The target is a DUF3617 family protein: MKLIGSAILIATLMTAISGQAQSAETGGSIFGTWKGKYAESCKAVRNETTEDFLVIGKKTVKRYEGNCAITKHTSKGASHIIQFLCETEGETVRDSLNITQLNANKISIAGAGEYERCK

The starting nanobody, numbered sequentially along its chain: AVQLQASGGGFVQPGGSLRLSCAASGFTFSRYYMGWFRQAPGKEREFVSAISLKGLDTYYADSVKGRFTISRDNSKNTVYLQMNSLRAEDTATYYCAAKGSFMAPGIEGYDYWGQGTQVTVSS

Backbone model:
């Protein structure tokens, strides 16, 4: 049977070491506070004196004076598509982000450019 | 129907000033980035200035920095361009534009365009 054959390969030869090494290769995650190029500094982001930032969490995307609920997160390698809903007074806005992680501290968002991680 | 109506153009001498206005309707203005672009005859349309949803961030082409000021009034659904120290090179049709996707500020991806207002800087 296919399951038993696969289990023999997985169980005896290579499984634990290969999986661990693969997960460290990209150097980071998309979760965090991200400053756009038009924000002067991460201090401006923390103080909310700029609108050019995103906070990407597991369940939410935060922007200036807004929180949005993630409805779907699709990833393929360094590429991420996040679909979300934002509620403003009386309206629901549906949108998405197409993100490429460039390294641990830099992402690219289609239509928006590069963002730097704030610590 | 979305409408962006630019006004305030005209003839002005070098060194003069003009204030452009762009009245918007047909969308929730406060959720849109607003921009100004211009096109002179025989040239490609070029970016002039943009302003974020609440006006906290403003952007300018190098050729207009220090001379032009963008602002917006979300209660009036209007974006403005104050143009000071005008030069012959500023002669163009000026277009306002709106970017309606989620929050990505920038100079690209504008969805809605006005018909423009003419600015002519000449002696």
């Amino acid at each position: 049977m296919k399951l038993i054959g696969s289990a023999i390969l997985i169980a005896t030869l290579m499984t634990a070491i290969s999986g661990q090494a693969q997960s460290a290769e990209t150097g980071g995650s998309i979760f965090g506070t991200w400053k756009g190029k038009y924000a002067e500094s991460c201090k401006a982001v923390r103080n909310e004196t700029t609108e050019d930032f995103l906070v990407i969490g597991k369940k939410t995307v935060k922007r200036y004076e807004g929180n949005c609920a993630i409805t779907k997160h699709t990833s393929k390698g360094a590429s991420h598509i996040i679909q979300f809903l934002c509620e403003t007074e009386g309206e629901t806005v549906r949108d998405s982000l197409n993100i490429t992680q460039l390294n641990a501290n830099k992402i690219s968002i289609a239509g928006a450019g590069e963002y730097e991680r704030c610590k | 129907a979305v409408q962006l109506q630019a006004s305030g153009g005209g003839f002005v001498q070098p060194g003069g000033s003009l204030r452009l206005s762009c009245a918007a309707s047909g969308f929730t203005f406060s959720r849109y980035y607003m921009g100004w672009f211009r096109q002179a005859p025989g040239k490609e349309r070029e970016f002039v200035s943009a302003i974020s949803l609440k006006g906290l961030d403003t952007y300018y082409a190098d050729s207009v920095k220090g001379r032009f000021t963008i602002s917006r009034d979300n209660s009036k659904n209007t974006v403005y361009l104050q143009m000071n120290s005008l030069r012959a090179e500023d002669t163009a049709t000026y277009y306002c534009a709106a970017k309606g996707s989620f929050m990505a500020p920038g100079i690209e991806g504008y969805d809605y365009w006005g018909q423009g207002t003419q600015v002519t800087v000449s002696s």

Every structure and binding change here is a computer model's prediction, not a measurement.

## Candidate 1

What happens if the nanobody takes the mutation D57L in CDR2? Predicted affinity falls sharply, and no reliable complex emerges. The aspartate rests against target T50 and hydrogen-bonds to it and to the backbone of target E51. Leucine removes a negative charge near that glutamate, but its side chain cannot form hydrogen bonds. Those bonds probably outweigh the repulsion, and the starting design remains the parent sequence.

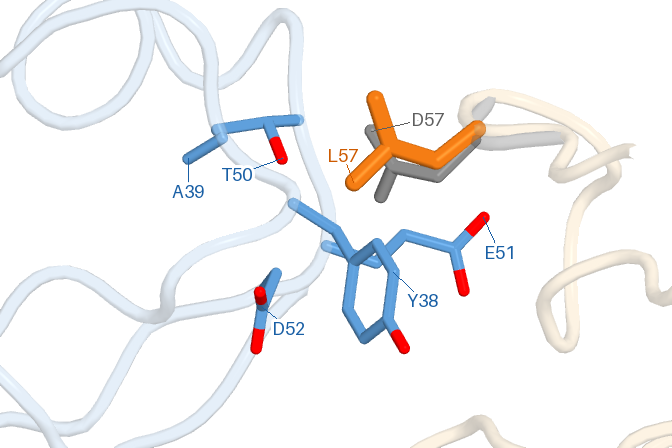
D57L, overlaid on the parent's pose, with the old side chain gray, the new one orange, and target residues including T50, E51 and D52 blue. These views use one predicted model apiece and draw its polar contacts as dashes; only those that persist from model to model count as bonds in the text.

## Candidate 2

How do S52N, Y59F and F102P fare together? The combination is predicted to be very harmful. In the parent sequence, S52 hydrogen-bonds to target E51, Y59 leans on target Y38, and F102 touches target C86 while its backbone bonds to target D95. Proline restricts the backbone, and asparagine may not fit where serine does, but without a dependable pose the blame cannot be assigned.

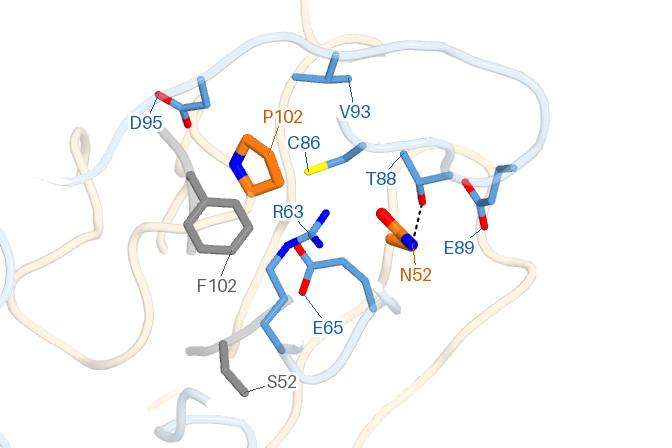
F102P and S52N, with target R63, C86, V93 and D95.

## Candidate 3

What about R31M, D57I and F102H, one mutation in each CDR? Predicted affinity falls steeply, leaving the nanobody's placement uncertain. Methionine cannot reproduce the salt bridge from binder R31 to target E91, and histidine brings a more polar ring to the position beside target C86. Isoleucine lacks the aspartate's hydrogen-bonding groups, so by analogy with D57L it may be enough to cause the loss.

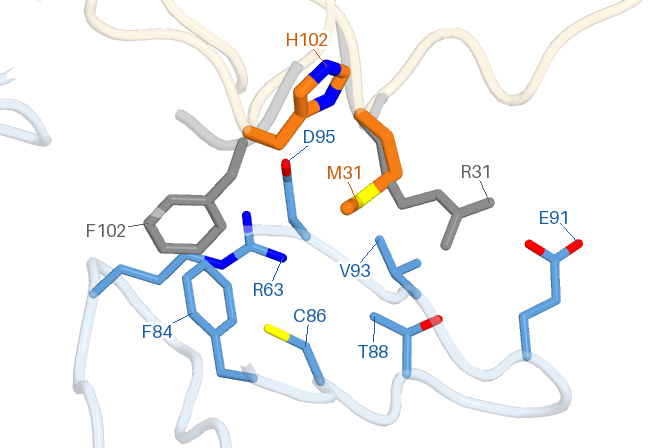
F102H and R31M, overlaid on the parent's pose, with target C86, E91, V93 and D95.

## Candidate 4

Where do M34I, K54G and L56S take the design? Its predicted affinity falls a long way, with no trustworthy bound structure. Binder M34 has no lasting contact with the target, whereas binder K54 and L56 both lie against target E51 and Y64. Glycine and serine offer much less surface to those residues, a plausible cause, though an effect of M34I within the nanobody cannot be excluded.

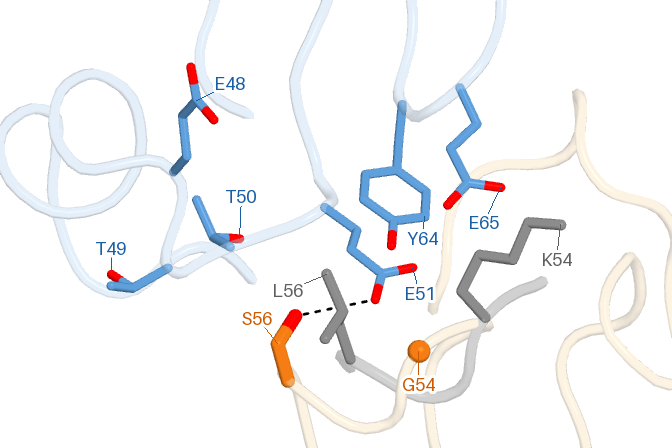
L56S and K54G, with target T49, T50, E51 and Y64.

## Candidate 5

Suppose the mutations are K54A, L56R and M103L: what follows? They are predicted to be harmful. Alanine keeps the backbone hydrogen bond to target E51 but no longer nestles against it. Arginine adds hydrogen bonds to target Y64 and the E48 backbone while losing touch with T50. Binder residue 103 trades target L54 and R63 for G111. The added bonds apparently do not repay the lost packing.

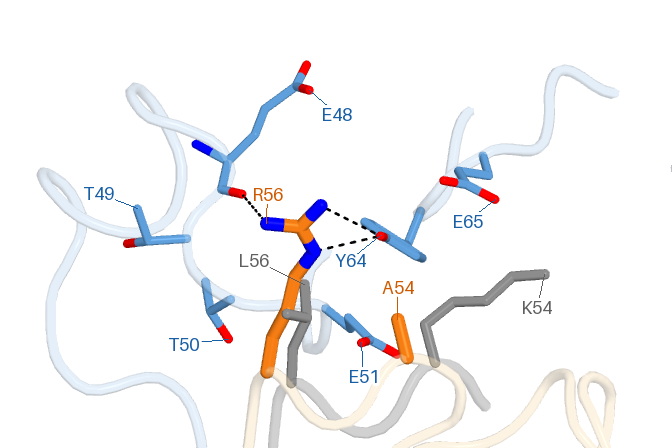
L56R and K54A, with target E48, T50, E51 and Y64.

## Candidate 6

What do the neighboring CDR2 mutations L53R and K54H do? Predicted affinity rises, and this candidate becomes the parent sequence. Binder L53 offers only a backbone hydrogen bond to target E51. Arginine keeps it, bonds to the backbone of target Y64, and lies along target R63 despite their shared positive charge. Histidine preserves the lysine's contacts with target E51 and Y64. The new contacts belong to the arginine, but neither mutation is tested alone.

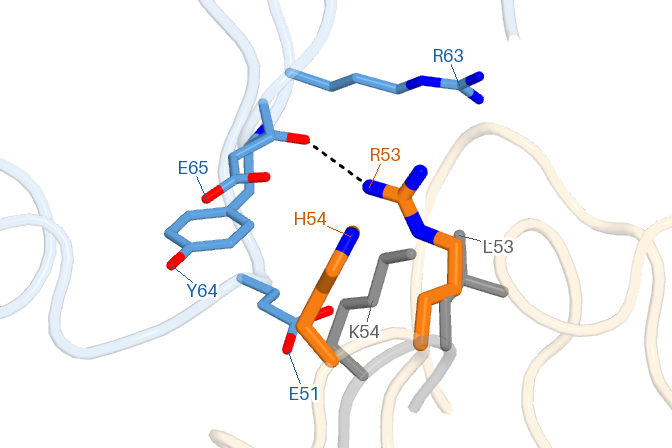
K54H and L53R, with target E51, R63, Y64 and E65.

## Candidate 7

How does this parent sequence respond to R31V, L56T and M103V? The set is predicted to be harmful. Binder V31 still touches target T88 but gives up V93 and the salt bridge to E91. Threonine gains a hydrogen bond to target E51 while letting go of T49, T50 and Y64. Binder M103, here against target L97, I109 and A112, becomes a valine that reaches only A112. Shorter reach at all three positions probably explains the result.

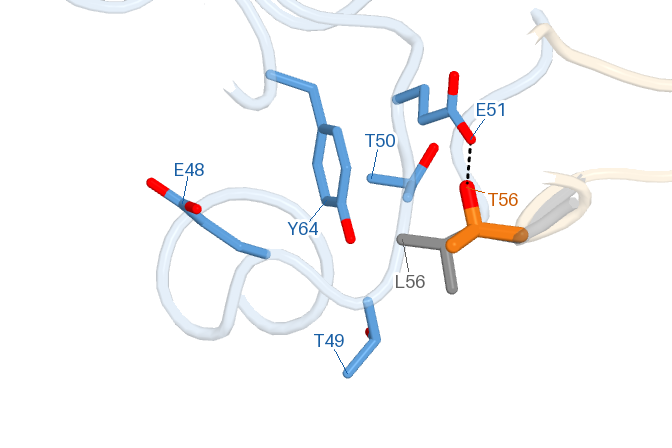
L56T, with target T49, T50, E51 and Y64.

## Candidate 8

Which way do S30G, R53L and G55L move predicted affinity? It falls greatly, and the complex cannot be modelled with confidence. Glycine removes the side chain of binder S30, which hydrogen-bonds to target E89, and R53L restores the starting leucine. Binder G55 bonds through its backbone to target E51. Glycine permits turns that leucine resists, so G55L may distort the loop, although its effect is not isolated.

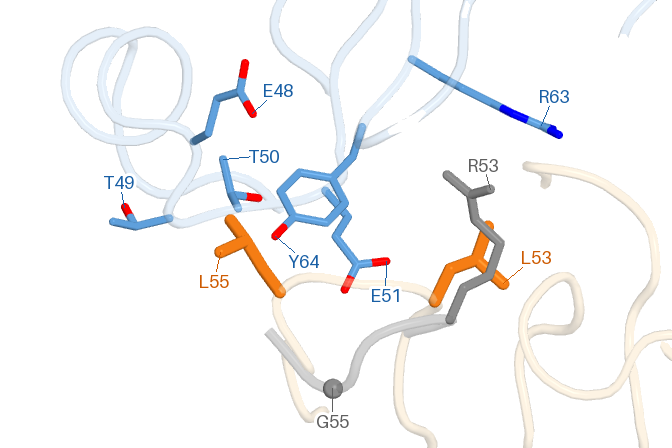
R53L and G55L, overlaid on the parent's pose, with target T50, E51, R63 and Y64.

## Candidate 9

What comes of combining H54K with S101R and P105E in CDR3? These mutations are predicted to be helpful, and all are carried forward. The restored lysine makes the same contacts as histidine. Where binder S101 has no stable partner, arginine forms a salt bridge with target D95 and a hydrogen bond to the S96 backbone. Where binder P105 only grazes target Y38, glutamate settles against it, hydrogen-bonds to it and pairs with target K37.

Other contacts shift too: binder F102 leaves target R63 and gains A112, and binder M103 meets target Y38. The new charge pairs are a likely source of the gain, though their shares are unknown.

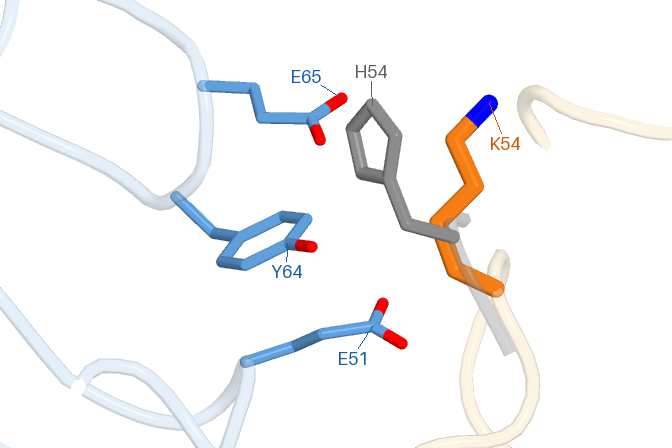
H54K, with target E51, Y64 and E65.

## Candidate 10

Do L56R and G106N help or hurt? Predicted affinity falls. Arginine retains the leucine's contacts with target T49, T50, E51 and Y64 and adds a hydrogen bond to Y64, while binder R31 gains a salt bridge to target E89. Binder residue 106 makes no persistent contact in either form. The contacts do not explain this loss.

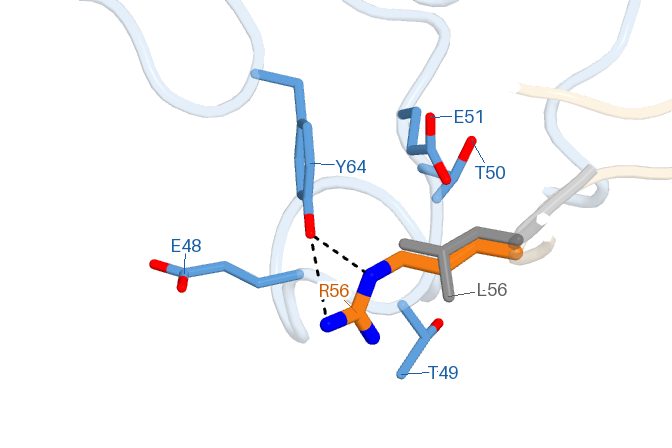
L56R, with target T49, T50, E51 and Y64.

## Candidate 11

What if isoleucine goes in through K54I, M103I and A104I? This is predicted to be strongly harmful. Binder residue 54 keeps its contacts, but residue 103 loses its hold on target Y38, and residue 104 no longer brushes it. The salt bridge from binder E105 to target K37 also disappears. Binder R31 and R53 gain bridges to target E89 and E65, respectively, without rescuing the candidate. Adjacent branched side chains may push CDR3 out of shape.

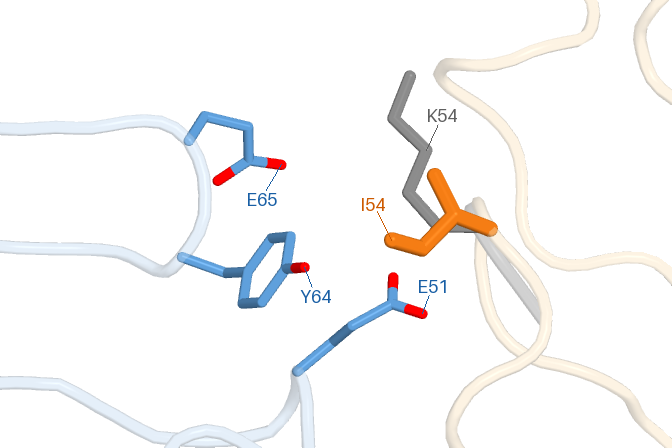
K54I, with target E51, Y64 and E65.

## Candidate 12

What should we expect from L56S, R101G and E105P? A large fall in predicted affinity follows, with no convincing bound arrangement. Glycine and proline cannot make the parent's salt bridges to target D95 and K37, and serine is too small to span target T49, T50, E51 and Y64 as leucine does. CDR2 and CDR3 are probably weakened at once.

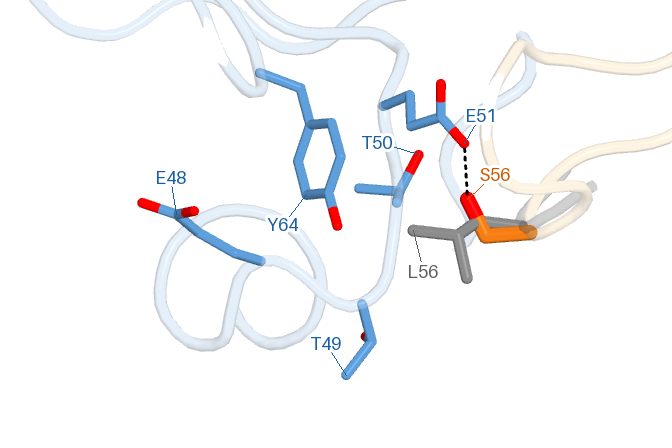
L56S, with target T49, T50, E51 and Y64.

## Candidate 13

How does the interface take a pair of tyrosines, D57Y and F102Y? Predicted affinity falls heavily, and the nanobody sits differently. Binder residue 57 leaves target T50, E51 and D52 for Y64, E65 and E89. Binder residue 102 moves from target I109, G111 and A112 to R63, C86, V93 and D95. These new contacts likely reflect a poorer alternative fit, adopted when the original is disrupted.

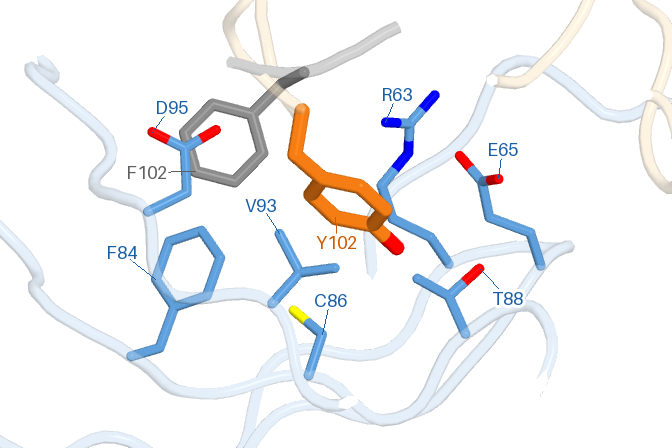
F102Y, with the old binder overlaid on the new pose beside target R63, C86, V93 and D95.

## Candidate 14

What does K99N do by itself in CDR3? It is predicted to be helpful and joins the parent sequence. Lysine only skims target G111, and asparagine has no consistent target partner. Elsewhere, binder Y59 comes against target K37, and binder E105 stops pressing on target Y38. The gain belongs to this mutation, but its own contacts do not explain it, so it may act indirectly through loop shape or charge.

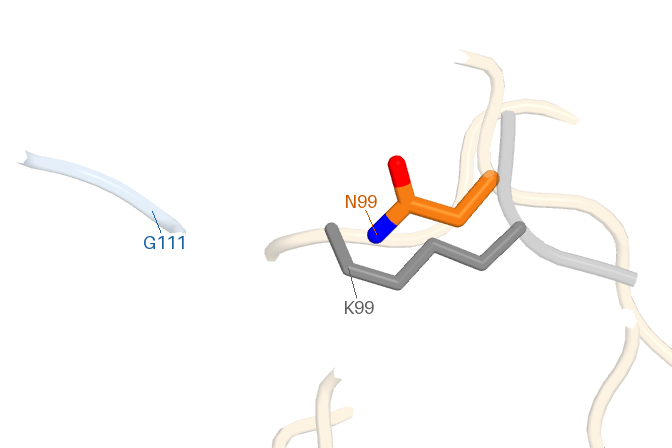
K99N, with target G111.

## Candidate 15

What is the effect of replacing arginines through R31N, R53N and R101K? Predicted affinity falls, so the parent sequence stays. Binder N31 loses the salt bridge to target E91 and makes only glancing contact with E89 and E91. Binder N53 keeps the backbone bond to target E51, and K101 still engages target D95 and S96. Binder Y59 also parts from target K37. The missing salt bridge is a plausible cause, but it is not tested separately.

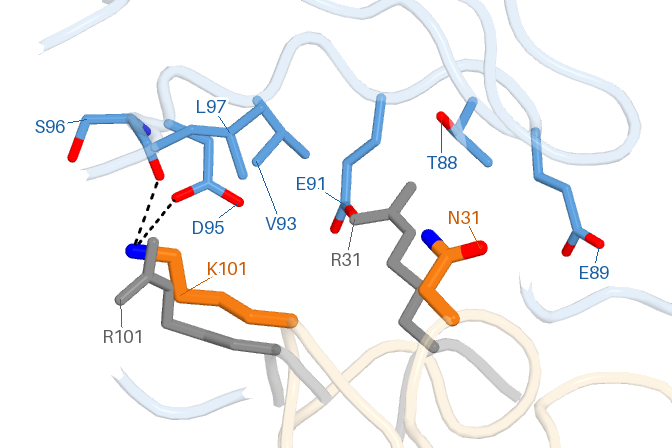
R101K and R31N, with target E89, E91, D95 and S96.

## What the target favors

The best design is candidate 14, whose predicted affinity is far above that of the start. It carries L53R, K99N, S101R and P105E: AVQLQASGGGFVQPGGSLRLSCAASGFTFSRYYMGWFRQAPGKEREFVSAISRKGLDTYYADSVKGRFTISRDNSKNTVYLQMNSLRAEDTATYYCAANGRFMAEGIEGYDYWGQGTQVTVSS

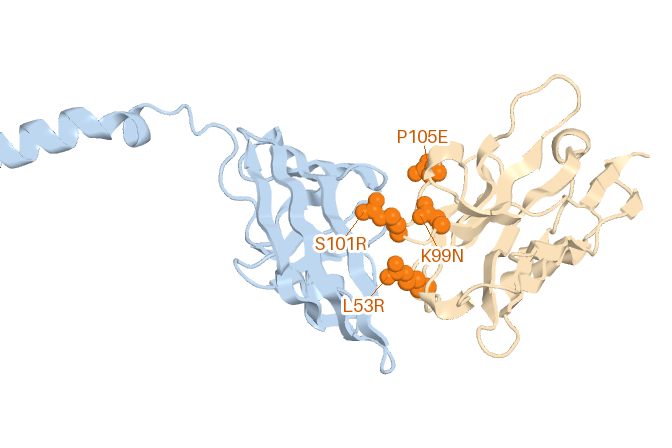
The whole final complex, with the target pale blue, the binder pale orange, and side chains that differ from the start as orange spheres.

The predictions favor a CDR2 wrapped around target E51, with hydrogen bonds from binder S52 and the backbone of residues 53 to 56. Aspartate at 57, bonded to target T50 and the adjoining backbone, has the most direct support. Grouped mutations suggest keeping arginine at 53, lysine or histidine at 54, glycine at 55 and leucine at 56.

Beyond that loop, they favor complementary charges: binder R31 with target E91, binder R101 with target D95, and binder E105 with target K37. Binder F102 covers a largely nonpolar patch at target L97, I109, G111 and A112, while binder Y59 and M103 rest against target Y38. Asparagine is preferred to lysine at binder position 99.

The predictions argue against hydrophobic or aromatic replacements for binder D57, small polar residues or arginine at 56, loss of the positive charge at 31, and branched side chains at 103. Apart from D57L, these warnings come from combined mutations, so each is provisional.